The starting design was an antibody Fv modelled against a DUF1330 domain-containing protein from Burkholderiaceae, with both chains resting on a largely helical face.

Target: MSAYVVAEVEVKDRAAYESYLPIAAEALKIYGGKFIARGGVAEALEGEPAKPRVVIIEFASAEQARRWHSSPEYAPGLKMRQAAADARLLLVDGL

Starting design: VH: QVQLVESGGGVVQPGGSLRLSCAASGFTFSKSSMHWVRQVPGKGLEWVAIIGPHGDAKYYADSVQGRFTISRDNSKKTLFLRMNSLRAEDTAVYYCAKLISAGLGFDYWGQGTLVTVSS VL: DIQMTQSPSTLSASVGDRVTITCRASQGVDLFLAWYQQKPGKAPKLLIYKIDTLQSGVPSRFSGSGSGTEFTLTITSLQPEDFATYYCQQGLDPYTFGQGTKVEIK

Predicted structure:
């Protein structure tokens, strides 16, 4: 069953965040993640707006998404993102 | 310095199998993701597969999914590509390659090994 | 997969000329754009990554520019050793190369 990582990001340090992106993208490919939304316009239809940057990543399974997030390949990028931005990451089961 | 040396290419019939090897030196192999990239004469470069540093995480181009298997032996600093159910369109020079560590480009390539699939 | 289209396919030039090669992506690739040089019988050589970052050991006559979906490799004064085929490559989804631009002696 597919699974989705939904990330809401408020970038605080743009240069640091851009240095993170290549590391994140490589780790993602290794674990089979595919962008299905990446920082496009995100409109609040109801409730409080999301953080300015919204990313949705599809994985073949929730297990694969967890492997990605906790992976040694992603770990340096995780630290860089946390220093450069405020973020919320949700793992959502697909159907 | 970084060196990548492929071997195992040759001529094989359609439906056949072949295993390529890539000997690596000059860097910490066990900390690097590794790739196969092929070049079909007249058609240019095509990325084939990636394997993570620990050998568990793998990803393949659609054109080879289900037929090719990437693997590695970190103790021998060797990358492998096992190719099954070979087709004429798999004829290419196969390179092993390494990305620049924080980057987006393949900064080291082997010299390549030729695989020819013909009847 | 993001498709990469180069133009021109072949380019005739003389030593000393300014050469421009264009690469177009089917969708935005952020900073995930690289350029390679390849000579017959040799593996590709990385020239530029992250759109405009020159790889170590690459002469300063090479430069990259662009953003979004349009990218350019420029050689400001073509040298005899620059006659080769050039490829662009995106690394966002997953890795795809342009079809190549052959730079030939006029």

Residues are numbered sequentially along each chain. Heavy CDR-H2 covered target I30, Y31, G32, P72 and E73, while heavy CDR-H3 and light CDR-L1 met at target P22. Light CDR-L3 held target K29, F35 and R38, and light D30 formed a salt bridge with that arginine. Every structure and effect described here was computed rather than measured.

## Variant 1

Heavy K58S and A102S replaced residues that grazed target I30 and P22, respectively. The complex was predicted to form far more readily, and this variant became the parent. Both serines kept those marginal contacts, and heavy A57 lost its packing against target I30, so the contacts did not explain the gain.

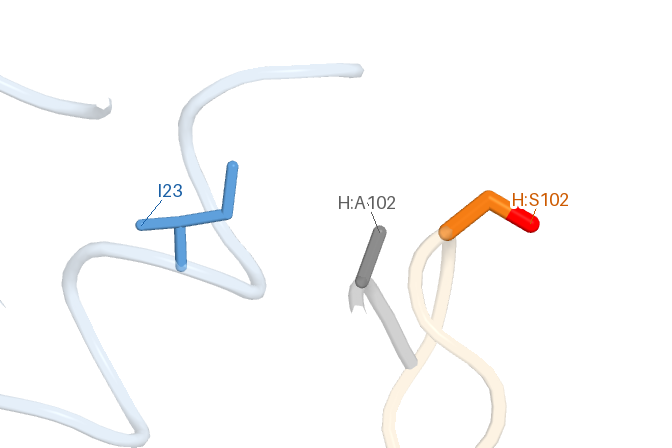
Heavy A102S is shown near target I23, with the old side chain gray, the new one orange and the target blue. Throughout, dashed lines are the polar contacts of just the one model drawn; the discussion ignores those that don't recur across predictions.

## Variant 2

Light G91R and P94K altered two neighbours of target K29: the glycine hydrogen-bonded to it through the backbone, and the proline lay against it. The Fv became a far weaker predicted binder than the parent and could not be placed reliably. Two added positive charges beside a lysine probably caused repulsion and crowding.

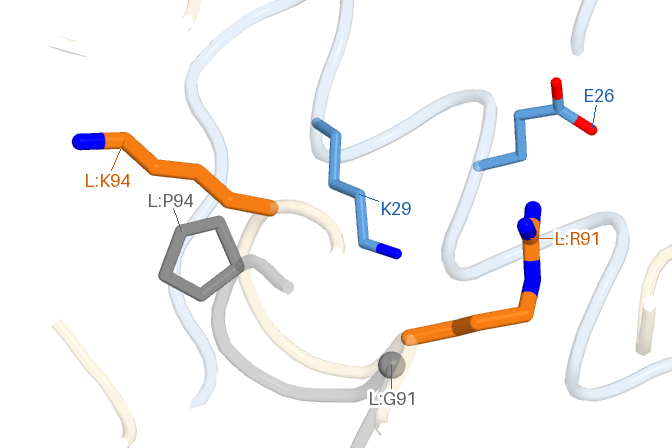
Light G91R and P94K are shown with target E26 and K29.

## Variant 3

Heavy S33R replaced a serine that brushed target E26 and I30, and light F32N removed a ring from target L21 and P22. The modelled grip was far looser than the parent's, with no dependable binding geometry. Arginine may have been too long for its site, and asparagine a poor cover for a nonpolar patch.

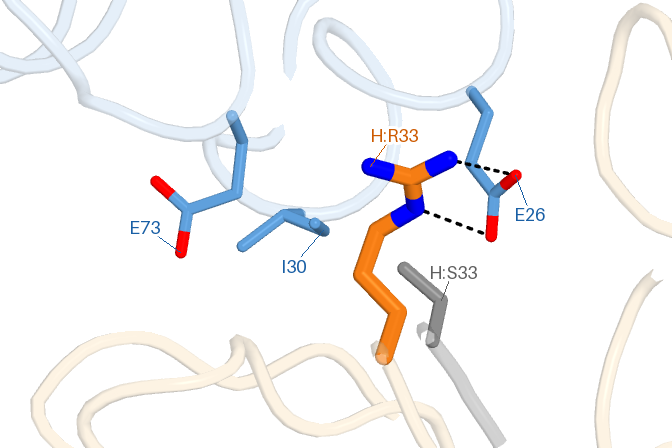
Heavy S33R is shown with target E26, I30 and E73.

## Variant 4

Heavy S101F changed a residue without a persistent contact, while light L92W enlarged one resting on target F35 and R38. Predicted affinity moved downward. The phenylalanine reached target I23, and the tryptophan added target A25 to the existing contacts. The extra packing left the decline unexplained.

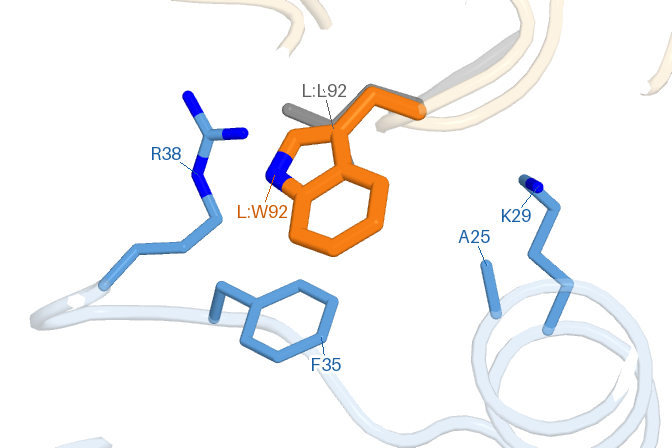
Light L92W is shown with target A25, K29, F35 and R38.

## Variant 5

Heavy H54R replaced the histidine against target P72, and light F32Y added a hydroxyl to the ring on target L21 and P22. The prediction was worse than for the parent. Both residues kept their packing, and hydrogen bonds appeared from the tyrosine to the target L21 backbone and from the light P94 backbone to target K29. These bonds may not have repaid the cost of stripping water from polar groups.

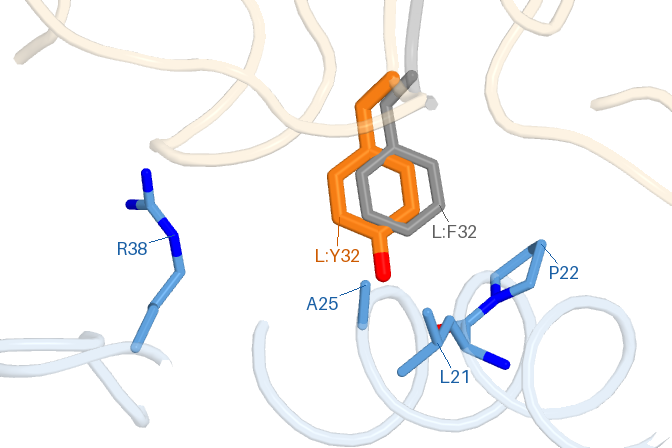
Light F32Y is shown with target L21, P22, A25 and R38.

## Variant 6

Light F32Y, over target L21 and P22, was next paired with heavy S102R, at the fringe of that proline. Predicted affinity was far lower than the parent's. The tyrosine repeated its hydrogen bond, while the arginine remained peripheral. Since variant 5 shared the tyrosine, the steeper fall suggested that heavy S102R was less well tolerated than heavy H54R.

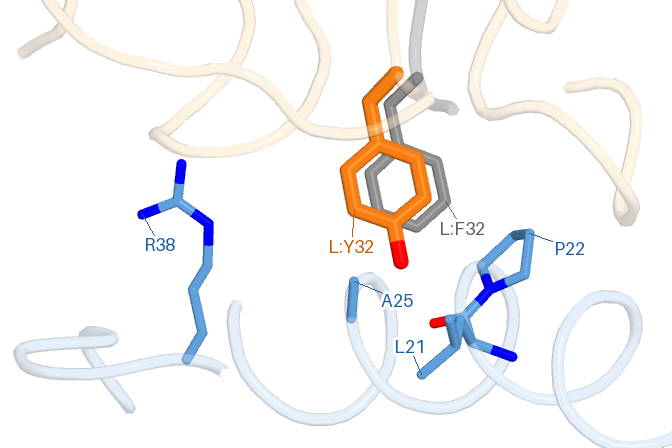
Target L21, P22, A25 and R38 are drawn around light F32Y.

## Variant 7

Heavy G52E replaced a glycine skimming target I30 and E73, and heavy A57M lengthened the side chain against target Y31. The complex was expected to form far less readily, and its arrangement was uncertain. Both larger residues may have crowded CDR-H2, with the glutamate also repelled by target E73.

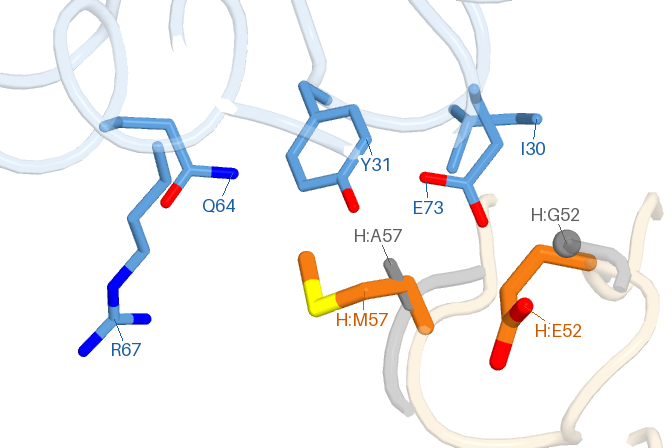
Heavy G52E and A57M are shown with target I30, Y31, Q64, R67 and E73.

## Variant 8

Heavy S58K restored the original lysine near target I30, and heavy Y59F removed the hydroxyl from a ring spanning target K29, I30 and G32. The Fv became a far weaker binder in the model. The phenylalanine retained only target K29, although heavy A57 regained target I30. The loss was consistent with a preference for serine at heavy 58, but the reduced reach of the ring could also have been responsible.

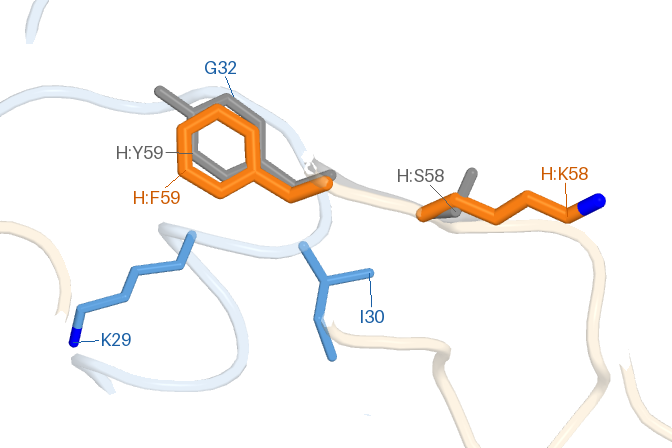
Heavy S58K and Y59F are shown with target K29, I30 and G32.

## Variant 9

Heavy G103A added a methyl group at the edge of target P22, and light D30Q neutralized the salt-bridge partner of target R38. The predicted grip was looser than the parent's. The alanine stayed marginal, and the glutamine only brushed target L21, R38 and R53. Light L31 left target E18, and light P94 traded packing on target K29 for a backbone hydrogen bond. A new salt bridge between light D1 and target K34 apparently did not make up for the loosened CDR-L1.

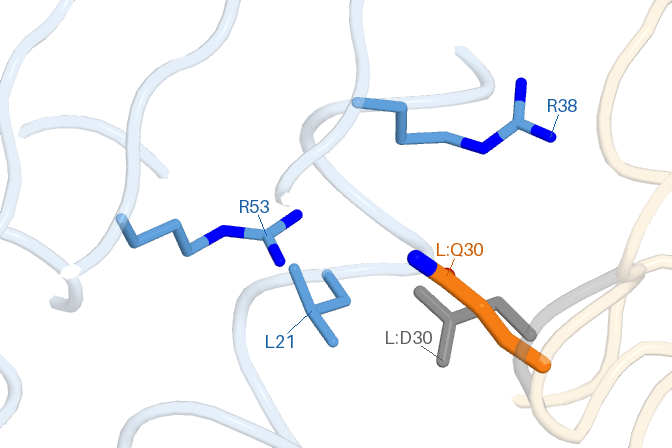
Light D30Q is shown with target L21, R38 and R53.

## Variant 10

Heavy S58Y enlarged a residue grazing target I30, and light L31R replaced the leucine against target E18. Computed affinity moved sharply downward. The tyrosine gained no contact, and the arginine found no steady partner despite the nearby glutamate. Lost nonpolar packing and unproductive bulk were both plausible causes.

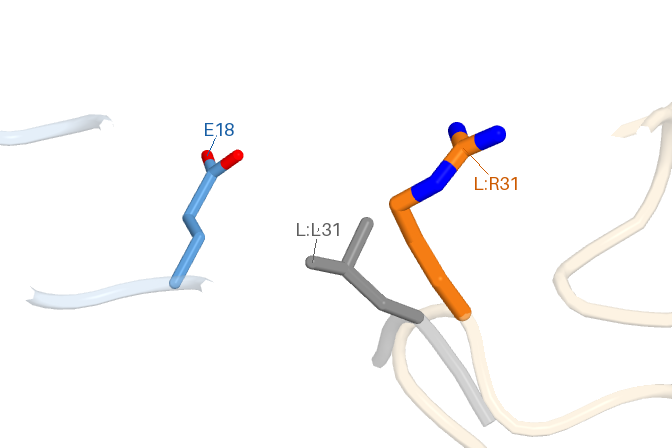
Light L31R is shown with target E18.

## Variant 11

Heavy L99D and light L31N replaced leucines lying against target E26 and E18, respectively. Compared with the parent, the prediction was far worse, and no reliable complex emerged. Both substitutions removed hydrophobic surface, and the aspartate probably repelled target E26.

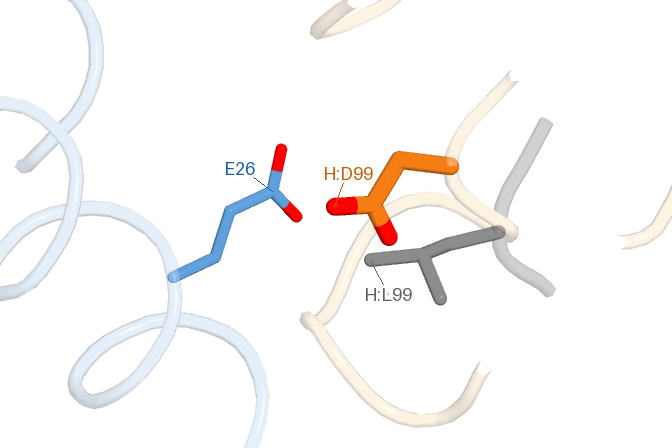
Heavy L99D is shown with target E26.

## Variant 12

Heavy P53K replaced the proline against target E73, and light L31F changed the leucine on target E18. Predicted affinity was higher, and this variant succeeded variant 1 as the parent. The lysine kept the packing, hydrogen-bonded to the target P72 backbone and used its own backbone to bond to target E73. The phenylalanine spread across target E18, L21 and P22. Heavy D56 also gained a backbone hydrogen bond to target R67 and lost its close approach to the like-charged E73. Either the backbone NH, which proline lacks, or the broader nonpolar cover could have helped.

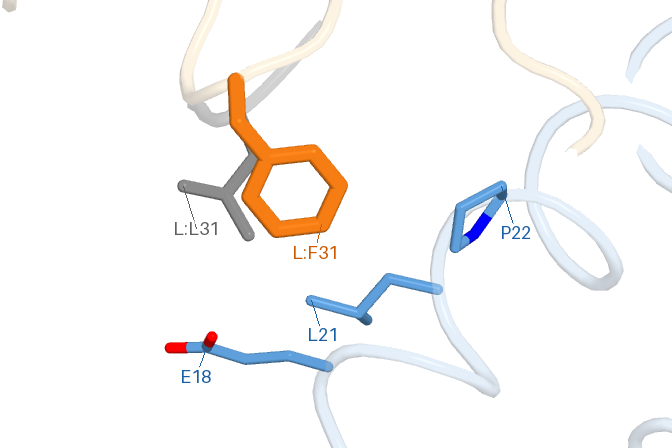
Light L31F is shown with target E18, L21 and P22.

## Variant 13

Heavy S102F and L104I altered two residues at target P22, the first grazing it and the second resting on it. The complex was predicted to form less readily than with the new parent. The phenylalanine reached target I23 and M80, and the isoleucine stayed on the proline. The contacts gave no clear cause, although bulk at heavy 102 had also accompanied a loss in variant 6.

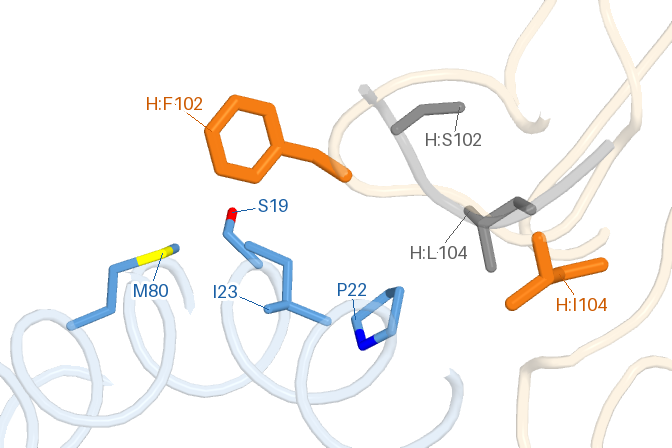
Heavy S102F and L104I are shown with target S19, P22, I23 and M80.

## Variant 14

Heavy L99T and light P94S put small hydroxyl-bearing residues in place of those packed against target E26 and K29, respectively. The Fv became a far weaker predicted binder. The threonine hydrogen-bonded to target E26, the serine scarcely reached target K29, and heavy K53 lost its bond to target P72. Nonpolar packing against these charged side chains seemed worth more than the new polar contact.

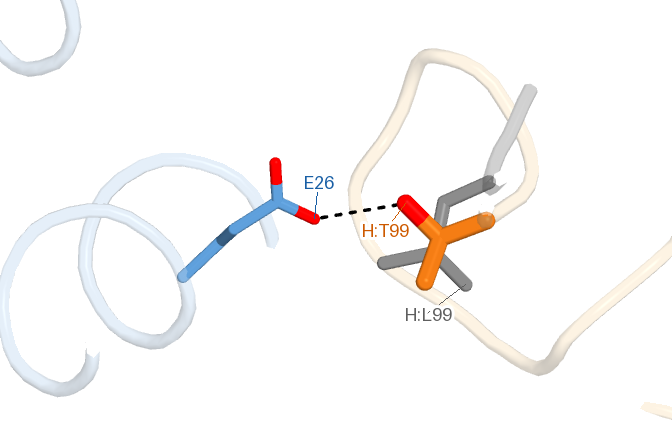
Heavy L99T is shown with target E26.

## Variant 15

Heavy S33N replaced a serine that by then hydrogen-bonded to target E26, and heavy L104V shortened the side chain on target P22. The modelled grip was tighter than the parent's, and both substitutions were kept. The asparagine preserved the hydrogen bond while packing against target E26 and I30, and the valine held its contact. Heavy H35 also bonded to target E26, and heavy K53 settled against target P72, although heavy D56 again approached target E73. A fuller fit around target E26 was a likely benefit, but neither substitution was tested alone.

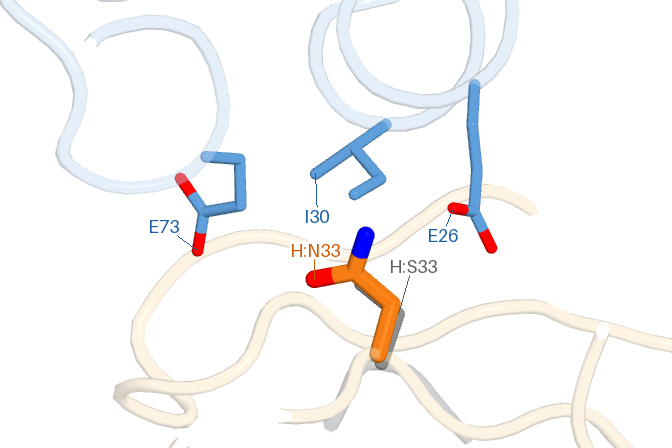
Heavy S33N is shown with target E26, I30 and E73.

## The resulting interface

Variant 15 was the best design overall, with a confidently modelled interface and far better predicted binding than the start. It carried heavy S33N, P53K, K58S, A102S and L104V, together with light L31F.

Final design: VH: QVQLVESGGGVVQPGGSLRLSCAASGFTFSKSNMHWVRQVPGKGLEWVAIIGKHGDASYYADSVQGRFTISRDNSKKTLFLRMNSLRAEDTAVYYCAKLISSGVGFDYWGQGTLVTVSS VL: DIQMTQSPSTLSASVGDRVTITCRASQGVDFFLAWYQQKPGKAPKLLIYKIDTLQSGVPSRFSGSGSGTEFTLTITSLQPEDFATYYCQQGLDPYTFGQGTKVEIK

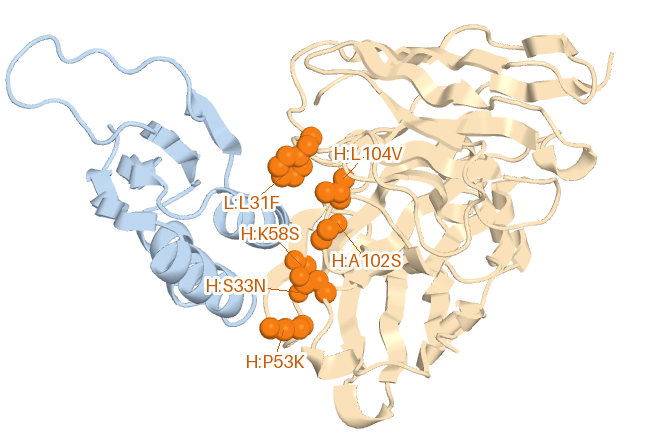
The whole final complex is shown with the target pale blue, the binder pale orange and the side chains that differ from the start as orange spheres.

Because substitutions came in pairs, preferences at single positions remained inferences. Over target L21 and P22, the predictions favored phenylalanines at light 31 and 32, with a compact aliphatic residue at heavy 104. Around target E26, they favored neutral hydrogen-bonding partners, heavy N33 and H35, beside the nonpolar heavy L99. Target K29 was best enclosed by heavy Y59 and light G91, P94 and Y95, and target R38 by the acidic light D30 and aliphatic light L92. Heavy K53 suited the target loop at P72 and E73, and serines suited the peripheral heavy positions 58 and 102.

The predictions disfavored like charges placed beside target E26, K29 or E73, polar replacements for the nonpolar packing residues, and bulky side chains at the tip of heavy CDR-H3, even when these made new contacts.